Redesigning a minibinder for a GDSL-like lipase

The starting design is a 91-residue minibinder against a GDSL-like lipase/acylhydrolase family protein from Micrococcales. Its first strand pairs with a target strand, and its helices lie against the surfaces on either side.

Target, possibly one domain of the protein: MRIAETVGAPRVVLSSIPPLDDAPELATELNSYLEDLAGEQGWEWVDAAAGLRDGERFAPGMASDGVHPTQEGARVIGEAVREAVSG

Starting design: MELDPEERREILRALQRLILEAVRREMPRYEERDPGGRRVRIFVNVVASKDEADAVARELGPSDGDRLIFIPAAELIRELVRERRRRRRSR

Co-folded model of the target and the binder:
């Protein structure tokens, strides 16, 4: 049964994960898989973690322990998501 | 952290299932809030921790009708690996 609200189907946006300095190749692999998932589902993909990276690891100042973004790192992610969805 | 191929597959499948279930769970709230009206956005952020999720939500600010889904990937990955290795040792 189709109903009227299907015309305004929600916009789904999937964002990338931050690096994992203990397993940098895994984070890269996961992001590739997540991007493919978004494509399969018809969702938008945003590489929100791009500004956090230097190669496959956290850039300086972006994480305190190689896993948890700093306050600045979280701000970078939030800004990237906001910019992507505002456009 | 070194993961064998089966650990990697388990992590990928677990993340996929969690993301799909979370989006499916949020869809009725979207339809309820704005039936036939303005598009509602669902943002799925896969983050390292809940503290990171809270900081990101603060940067995004309030958004009428939007839904934010945070999945704590780093904690999930470590737990899945720990659980799987525990099972292998017990065999």
């Amino acid at each position: 049964m189709r109903i009227a609200e299907t015309v305004g189907a929600p916009r789904v946006v999937l964002s990338s994960i931050p690096p994992l300095d203990d397993a940098p190749e895994l984070a890269t692999e996961l992001n590739s898989y997540l991007e493919d998932l978004a494509g399969e589902q018809g969702w938008e993909w945003v590489d929100a973690a791009a500004g956090l990276r230097d190669g496959e690891r956290f850039a300086p100042g972006m994480a305190s322990d190689g896993v948890h973004p700093t306050q600045e790192g979280a701000r970078v992610i939030g800004e990237a998501v906001r910019e992507a969805v505002s456009g | 952290m070194e993961l064998d191929p089966e650990e990697r597959r388990e992590i990928l499948r677990a993340l996929q299932r969690l993301i799909l279930e979370a989006v499916r769970r949020e869809m009725p709230r979207y339809e309820e809030r704005d039936p036939g009206g303005r598009r509602v956005r669902i943002f799925v952020n896969v983050v390292a921790s809940k503290d990171e999720a809270d900081a990101v939500a603060r940067e995004l600010g309030p958004s009428d009708g939007d839904r934010l889904i945070f999945i704590p990937a780093a904690e999930l990955i470590r737990e899945l690996v720990r659980e799987r290795r525990r099972r292998r040792r017990s065999r």

Binder V40, I42 and V44 form backbone hydrogen bonds along target R11, V13 and S15. The binder's first helix covers target L30, Y33, L37 and W43, while its second reaches target P69, I77 and V81. All structures and binding effects here are computed and would need testing in the laboratory.

Each design is compared with the reference, the best design so far. Substituted positions belong to the binder, and the residues they touch belong to the target.

1. What happens with S to R at position 63 and I to V at position 77? S63 has no lasting contact, while binder I77 rests on target L26 and L30. Result: Computed binding goes up, and this design becomes the reference. V77 keeps only L26, and R63 stays free. New hydrogen bonds from binder R39 to the A9 backbone and from binder R58 to Q71 may explain the gain.

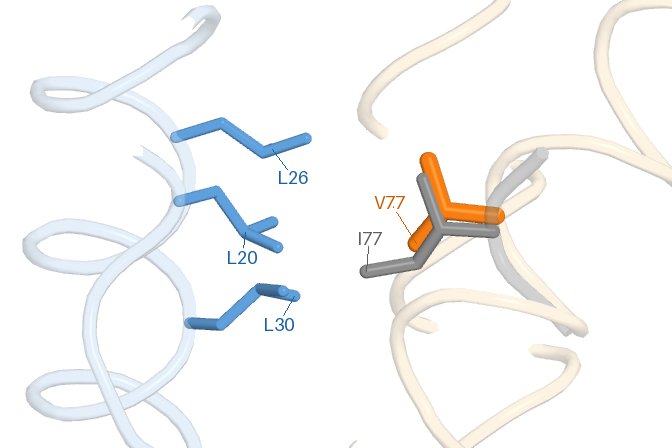
I to V at position 77, with the old side chain gray, the new one orange and target L20, L26 and L30 blue. Here and below, any dashes link polar atoms that lie close in one sampled model; only those that persist from model to model count as bonds in the text.

2. What about R to G at position 38 and F to L at position 43? R38 is free, while F43, on the pairing strand, covers target V13, V81 and V85. Result: The design is predicted to bind worse. L43 reaches only V13, suggesting that leucine is too small to span this hydrophobic patch.

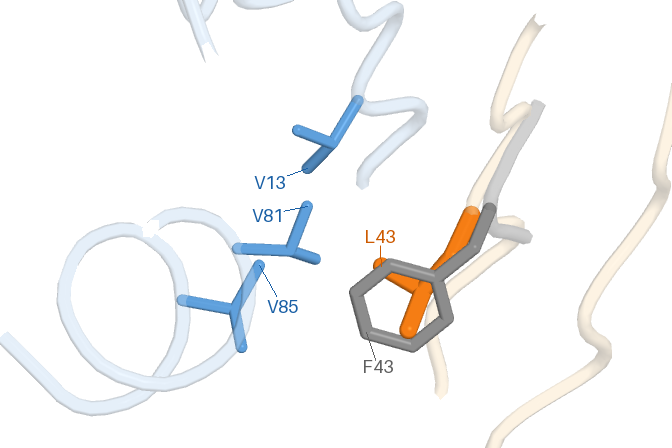
F to L at position 43, with target V13, V81 and V85.

3. How do I to L at position 42, A to S at position 48 and E to A at position 59 fare? I42 touches V12, A48 meets V67 and H68, and E59 lies against R75 and G78. Result: The modelled interaction gets much weaker. L42 keeps its contacts, but S48 loses V67, A59 loses R75, and binder R39 releases A9 and R11. No single cause can be isolated.

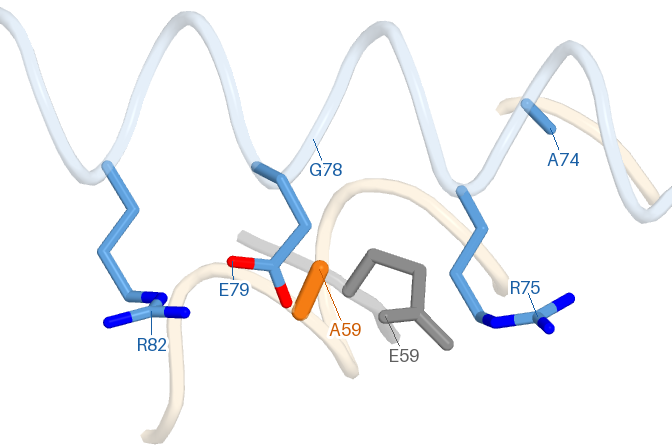
E to A at position 59, with target R75, G78 and R82.

4. What follows from Q to L at position 16, A to S at position 48 and L to F at position 80? Q16 hydrogen-bonds to Y33 and touches L37, A48 meets V67 and H68, and L80 is free. Result: These substitutions are predicted to strengthen binding and are carried forward. L16 keeps L37, and F80 makes no lasting contact. S48 adds a hydrogen bond to the V67 backbone, a plausible benefit of a small hydroxyl beside this target loop.

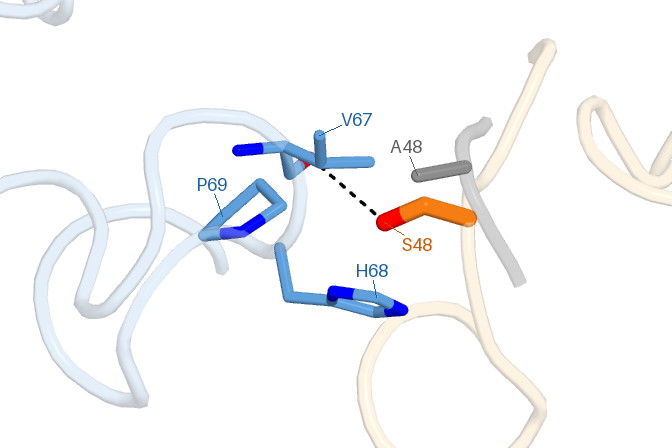
A to S at position 48, with target V67, H68 and P69.

5. What about L to R at position 12, E to V at position 52 and A to N at position 55? L12 covers L30 and Y33. In the second helix, E52 touches P69 and A55 grazes Q71 and A74. Result: Computed binding goes down sharply, and the binder shifts. R12 keeps only Y33, V52 adds target I77, and N55 presses on A74, possibly crowding the helix.

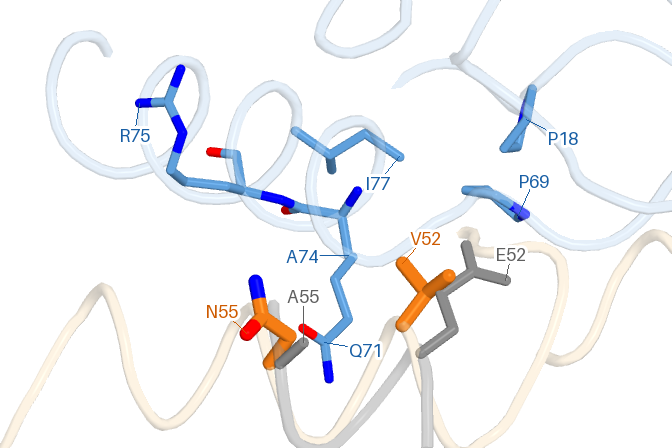
E to V at position 52 and A to N at position 55, with target P69, A74 and I77.

6. How does E to V at position 52 fare alongside R to E at position 33 and N to I at position 45? E52 touches P69, R33 grazes V7, and N45 hydrogen-bonds to S15. Result: The combination is predicted to destabilize the complex. V52 adds A74 and E33 is free. The I45 side chain cannot hydrogen-bond to S15, a likely cost.

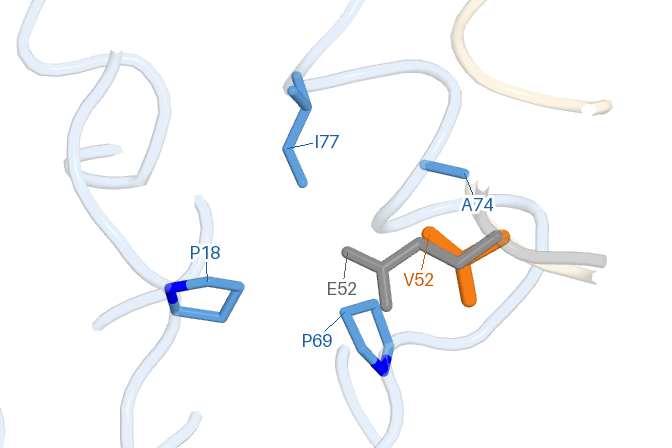
E to V at position 52, with target P69 and A74.

7. What do N to D at position 45 and S to H at position 49 do? N45 hydrogen-bonds to S15, and S49 brushes H68. Result: The design is predicted to bind much worse, although D45 keeps its bond and H49 gains one to H68. Partly burying a charge at position 45 may be costly, and binder R58 also loses Q71.

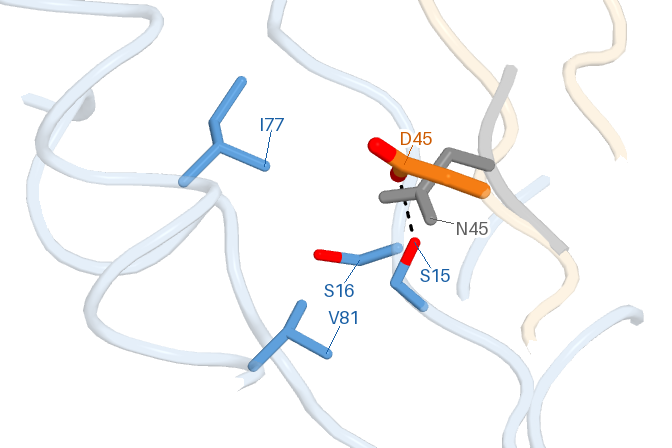
N to D at position 45, with target S15, I77 and V81.

8. What comes of P to E at position 28, V to L at position 40 and I to L at position 42? P28 touches P10, V40 pairs with R11, and I42 covers P10 and V12 while pairing with R11 and V13. Result: The modelled interaction gets much weaker, and the binder moves. L40 gains P10, but E28 and L42 lose it. L42 also loses its backbone bond to R11, suggesting disturbed strand pairing.

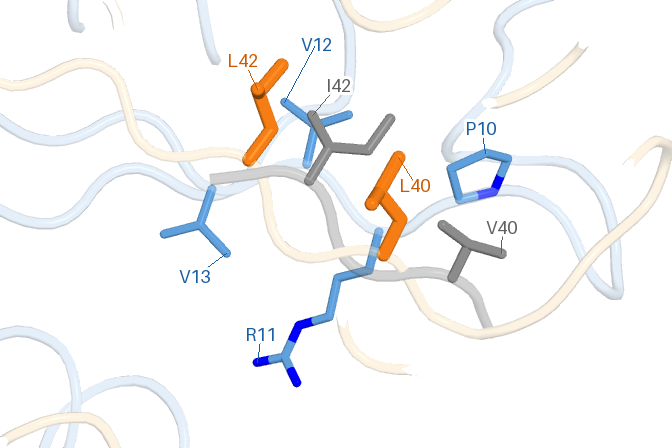
I to L at position 42 and V to L at position 40, with target P10 through V13.

9. What about R to L at position 8, I to L at position 19 and I to A at position 42? R8 forms a salt bridge with E25, I19 touches L14 and W43, and I42 covers P10 and V12. Result: Computed binding goes down steeply. L8 trades the bridge for L26, L19 disengages, and A42 loses P10. Reduced hydrophobic packing probably contributes.

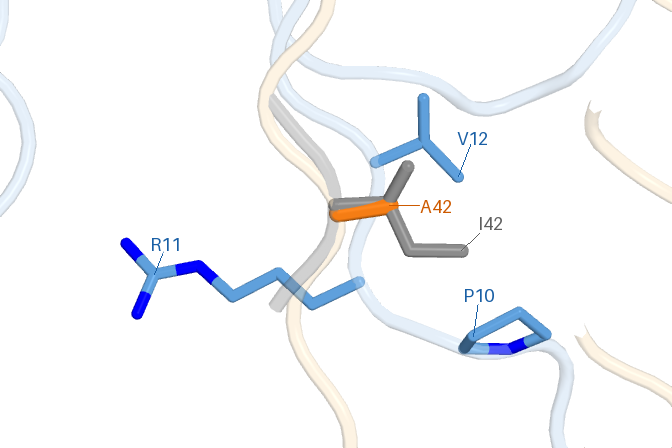
I to A at position 42, with target P10, R11 and V12.

10. How do A to N at position 55 and I to V at position 71 fare? A55 grazes target Q71 and A74, while binder I71 has no lasting contact. Result: The pair is predicted to weaken binding greatly. N55 presses on A74, and binder R58 loses Q71. As in design 5, asparagine may be too bulky here, though V71 could affect the binder's own fold.

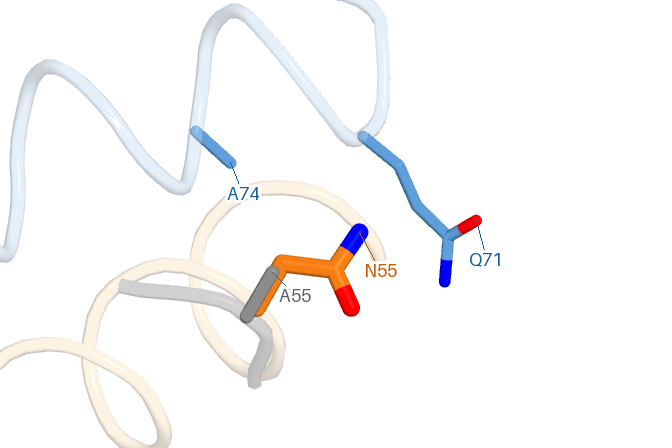
A to N at position 55, with target Q71 and A74.

11. What happens with V to Y at position 23 and R to D at position 41? V23 touches V12 and W43, and R41 sits near the similarly charged R11. Result: Computed binding is about the same, so the reference stays. Y23 moves to I3, and D41 rests on R11. Relief of charge repulsion may be offset by packing lost around W43 and P10.

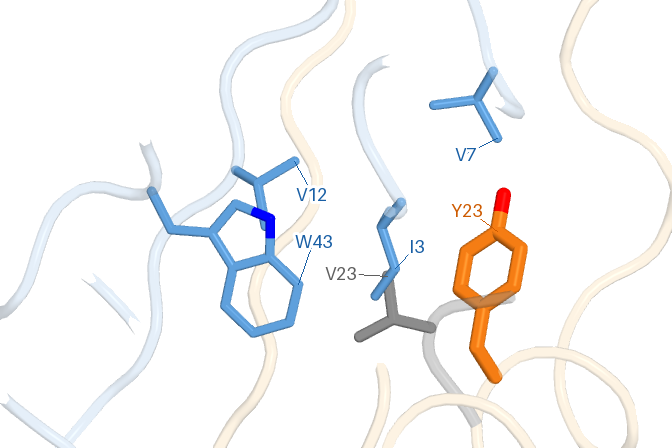
V to Y at position 23, with target I3, V12 and W43.

12. What about L to H at position 15, R to E at position 39 and R to V at position 58? L15 covers L30 and L34, R39 hydrogen-bonds to A9 and lies along R11, and R58 hydrogen-bonds to Q71. Result: These substitutions are predicted to destabilize the complex severely. The binder shifts, H15 keeps only L30, E39 merely grazes R11, and V58 is free. Lost bonds and packing apparently outweigh the better charge match with R11.

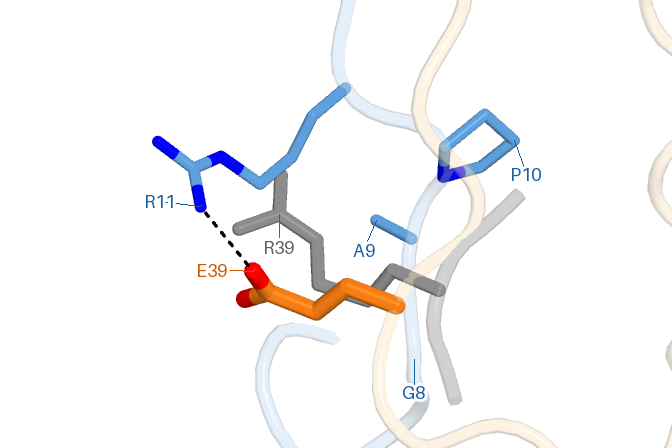
R to E at position 39, with target A9, P10 and R11.

13. What do F to Q at position 43 and S to G at position 49 do? F43 covers target V13, V81 and V85, and S49 brushes H68. Result: The design is predicted to bind far worse. Q43 retains only V85, and G49 is free. A polar amide probably suits these valines poorly.

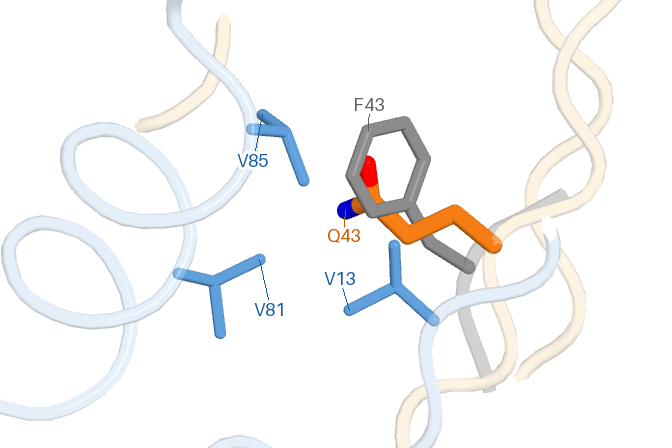
F to Q at position 43, with target V13, V81 and V85.

14. How do D to Q at position 34, S to F at position 48 and R to M at position 58 fare? D34 is free, while S48 hydrogen-bonds to V67 and R58 to Q71. Result: The modelled interaction gets much weaker. F48 lies against P18 and P69, and Q34 and M58 have no lasting contact. The new packing seems a poor trade for the lost hydrogen bonds.

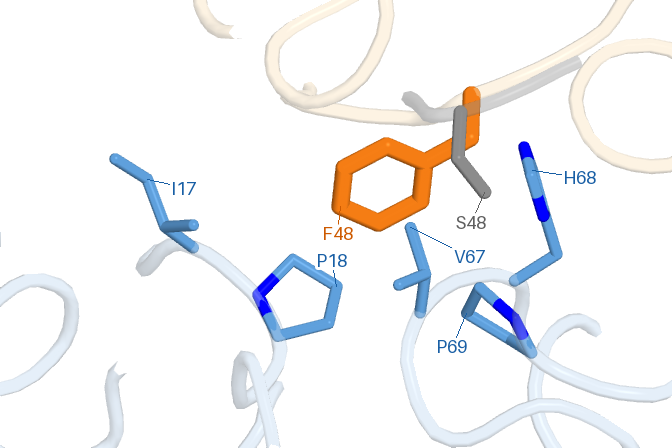
S to F at position 48, with target P18, V67 and P69.

15. What follows from L to R at position 12, V to M at position 40 and A to Q at position 73? L12 covers L30 and Y33, V40 pairs with R11, and A73 is free. Result: The design is predicted to bind better and becomes the reference. R12 stretches along Y33, D36 and L37 to form a salt bridge with target E40. M40 keeps the pairing, and Q73 grazes the loop around P19. The bridge, absent in design 5, probably helps.

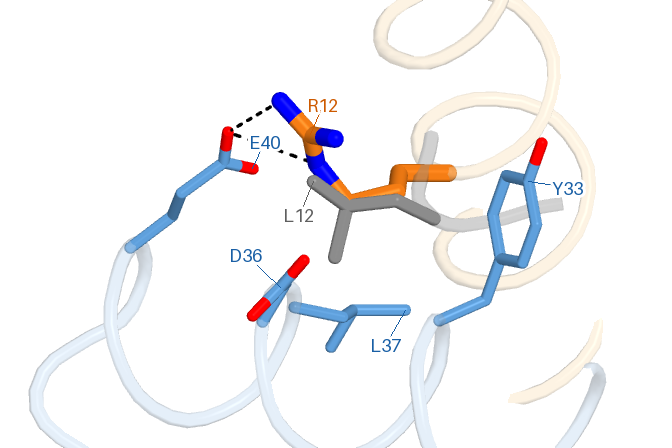
L to R at position 12, with the old binder overlaid on the new pose beside target Y33, D36, L37 and E40.

16. What about E to V at position 52 with V to I at position 56? E52 touches P69, and V56 sits on target A74 and I77. Result: Computed binding goes down. V52 adds A74, I56 trades A74 for G78, and binder S48 loses its bond to V67. Repacking this helix may unsettle the preceding loop.

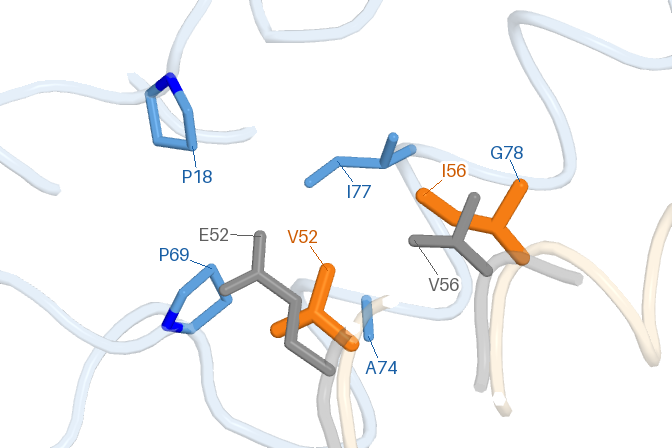
V to I at position 56 and E to V at position 52, with target P69, A74, I77 and G78.

17. What comes of R to E at position 33, R to G at position 38 and I to L at position 42? Neither arginine has a lasting contact, while I42 covers P10 and V12. Result: The combination is predicted to weaken binding. E33 is free, G38 grazes A9, L42 loses P10, and binder R39 releases A9 and R11. Leucine's different branching or a more flexible loop could be responsible.

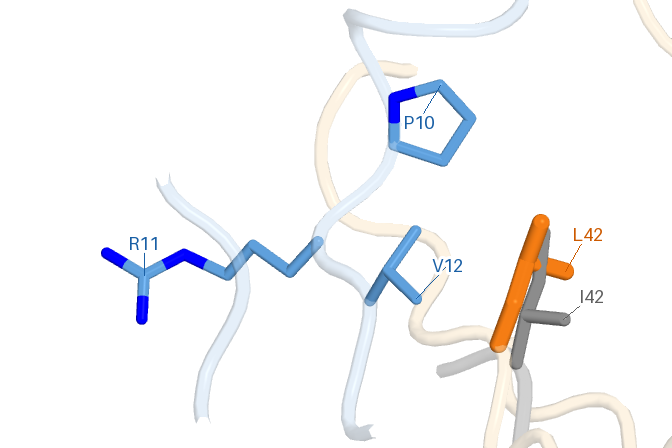
I to L at position 42, with target P10, R11 and V12.

Design 15 is the best overall and is predicted to bind far better than the start. It carries the substitutions from designs 1, 4 and 15.

Final design: MELDPEERREIRRALLRLILEAVRREMPRYEERDPGGRRMRIFVNVVSSKDEADAVARELGPRDGDRLIFIPQAELVREFVRERRRRRRSR

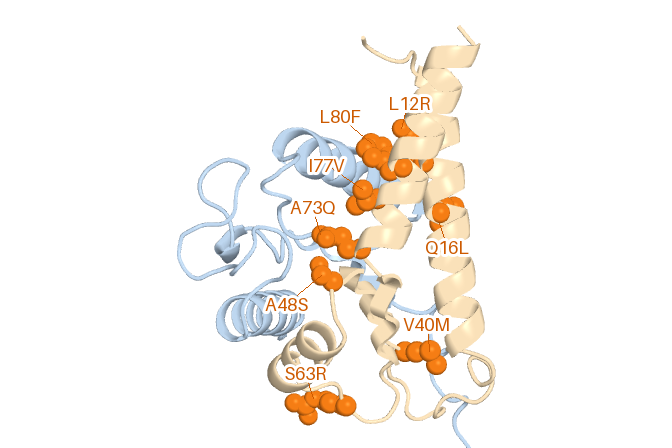
The final complex, with the target pale blue, the binder pale orange and side chains that differ from the start as orange spheres.

The predictions favor a binder strand paired with target R11 through S15, carrying branched I42 over P10 and V12, aromatic F43 over the valine patch, and neutral, polar N45 beside S15. They favor hydrophobic side chains at binder positions 15, 16, 19 and 20 against target L30, L37 and W43, with a long, positive R12 reaching target E40. In the final model, binder F80 also covers target L26, L30 and Y33. Around the edges, binder R39, S48 and R58 supply hydrogen bonds, and E59 forms a salt bridge with target R82.

The predictions disfavor smaller or polar residues at binder position 43, leucine or alanine at 42, a bulky ring at 48, valine at 52 and asparagine at 55. Acidic residues facing target R11 bring no computed gain. Because every substitution comes with others, each of these preferences remains an inference.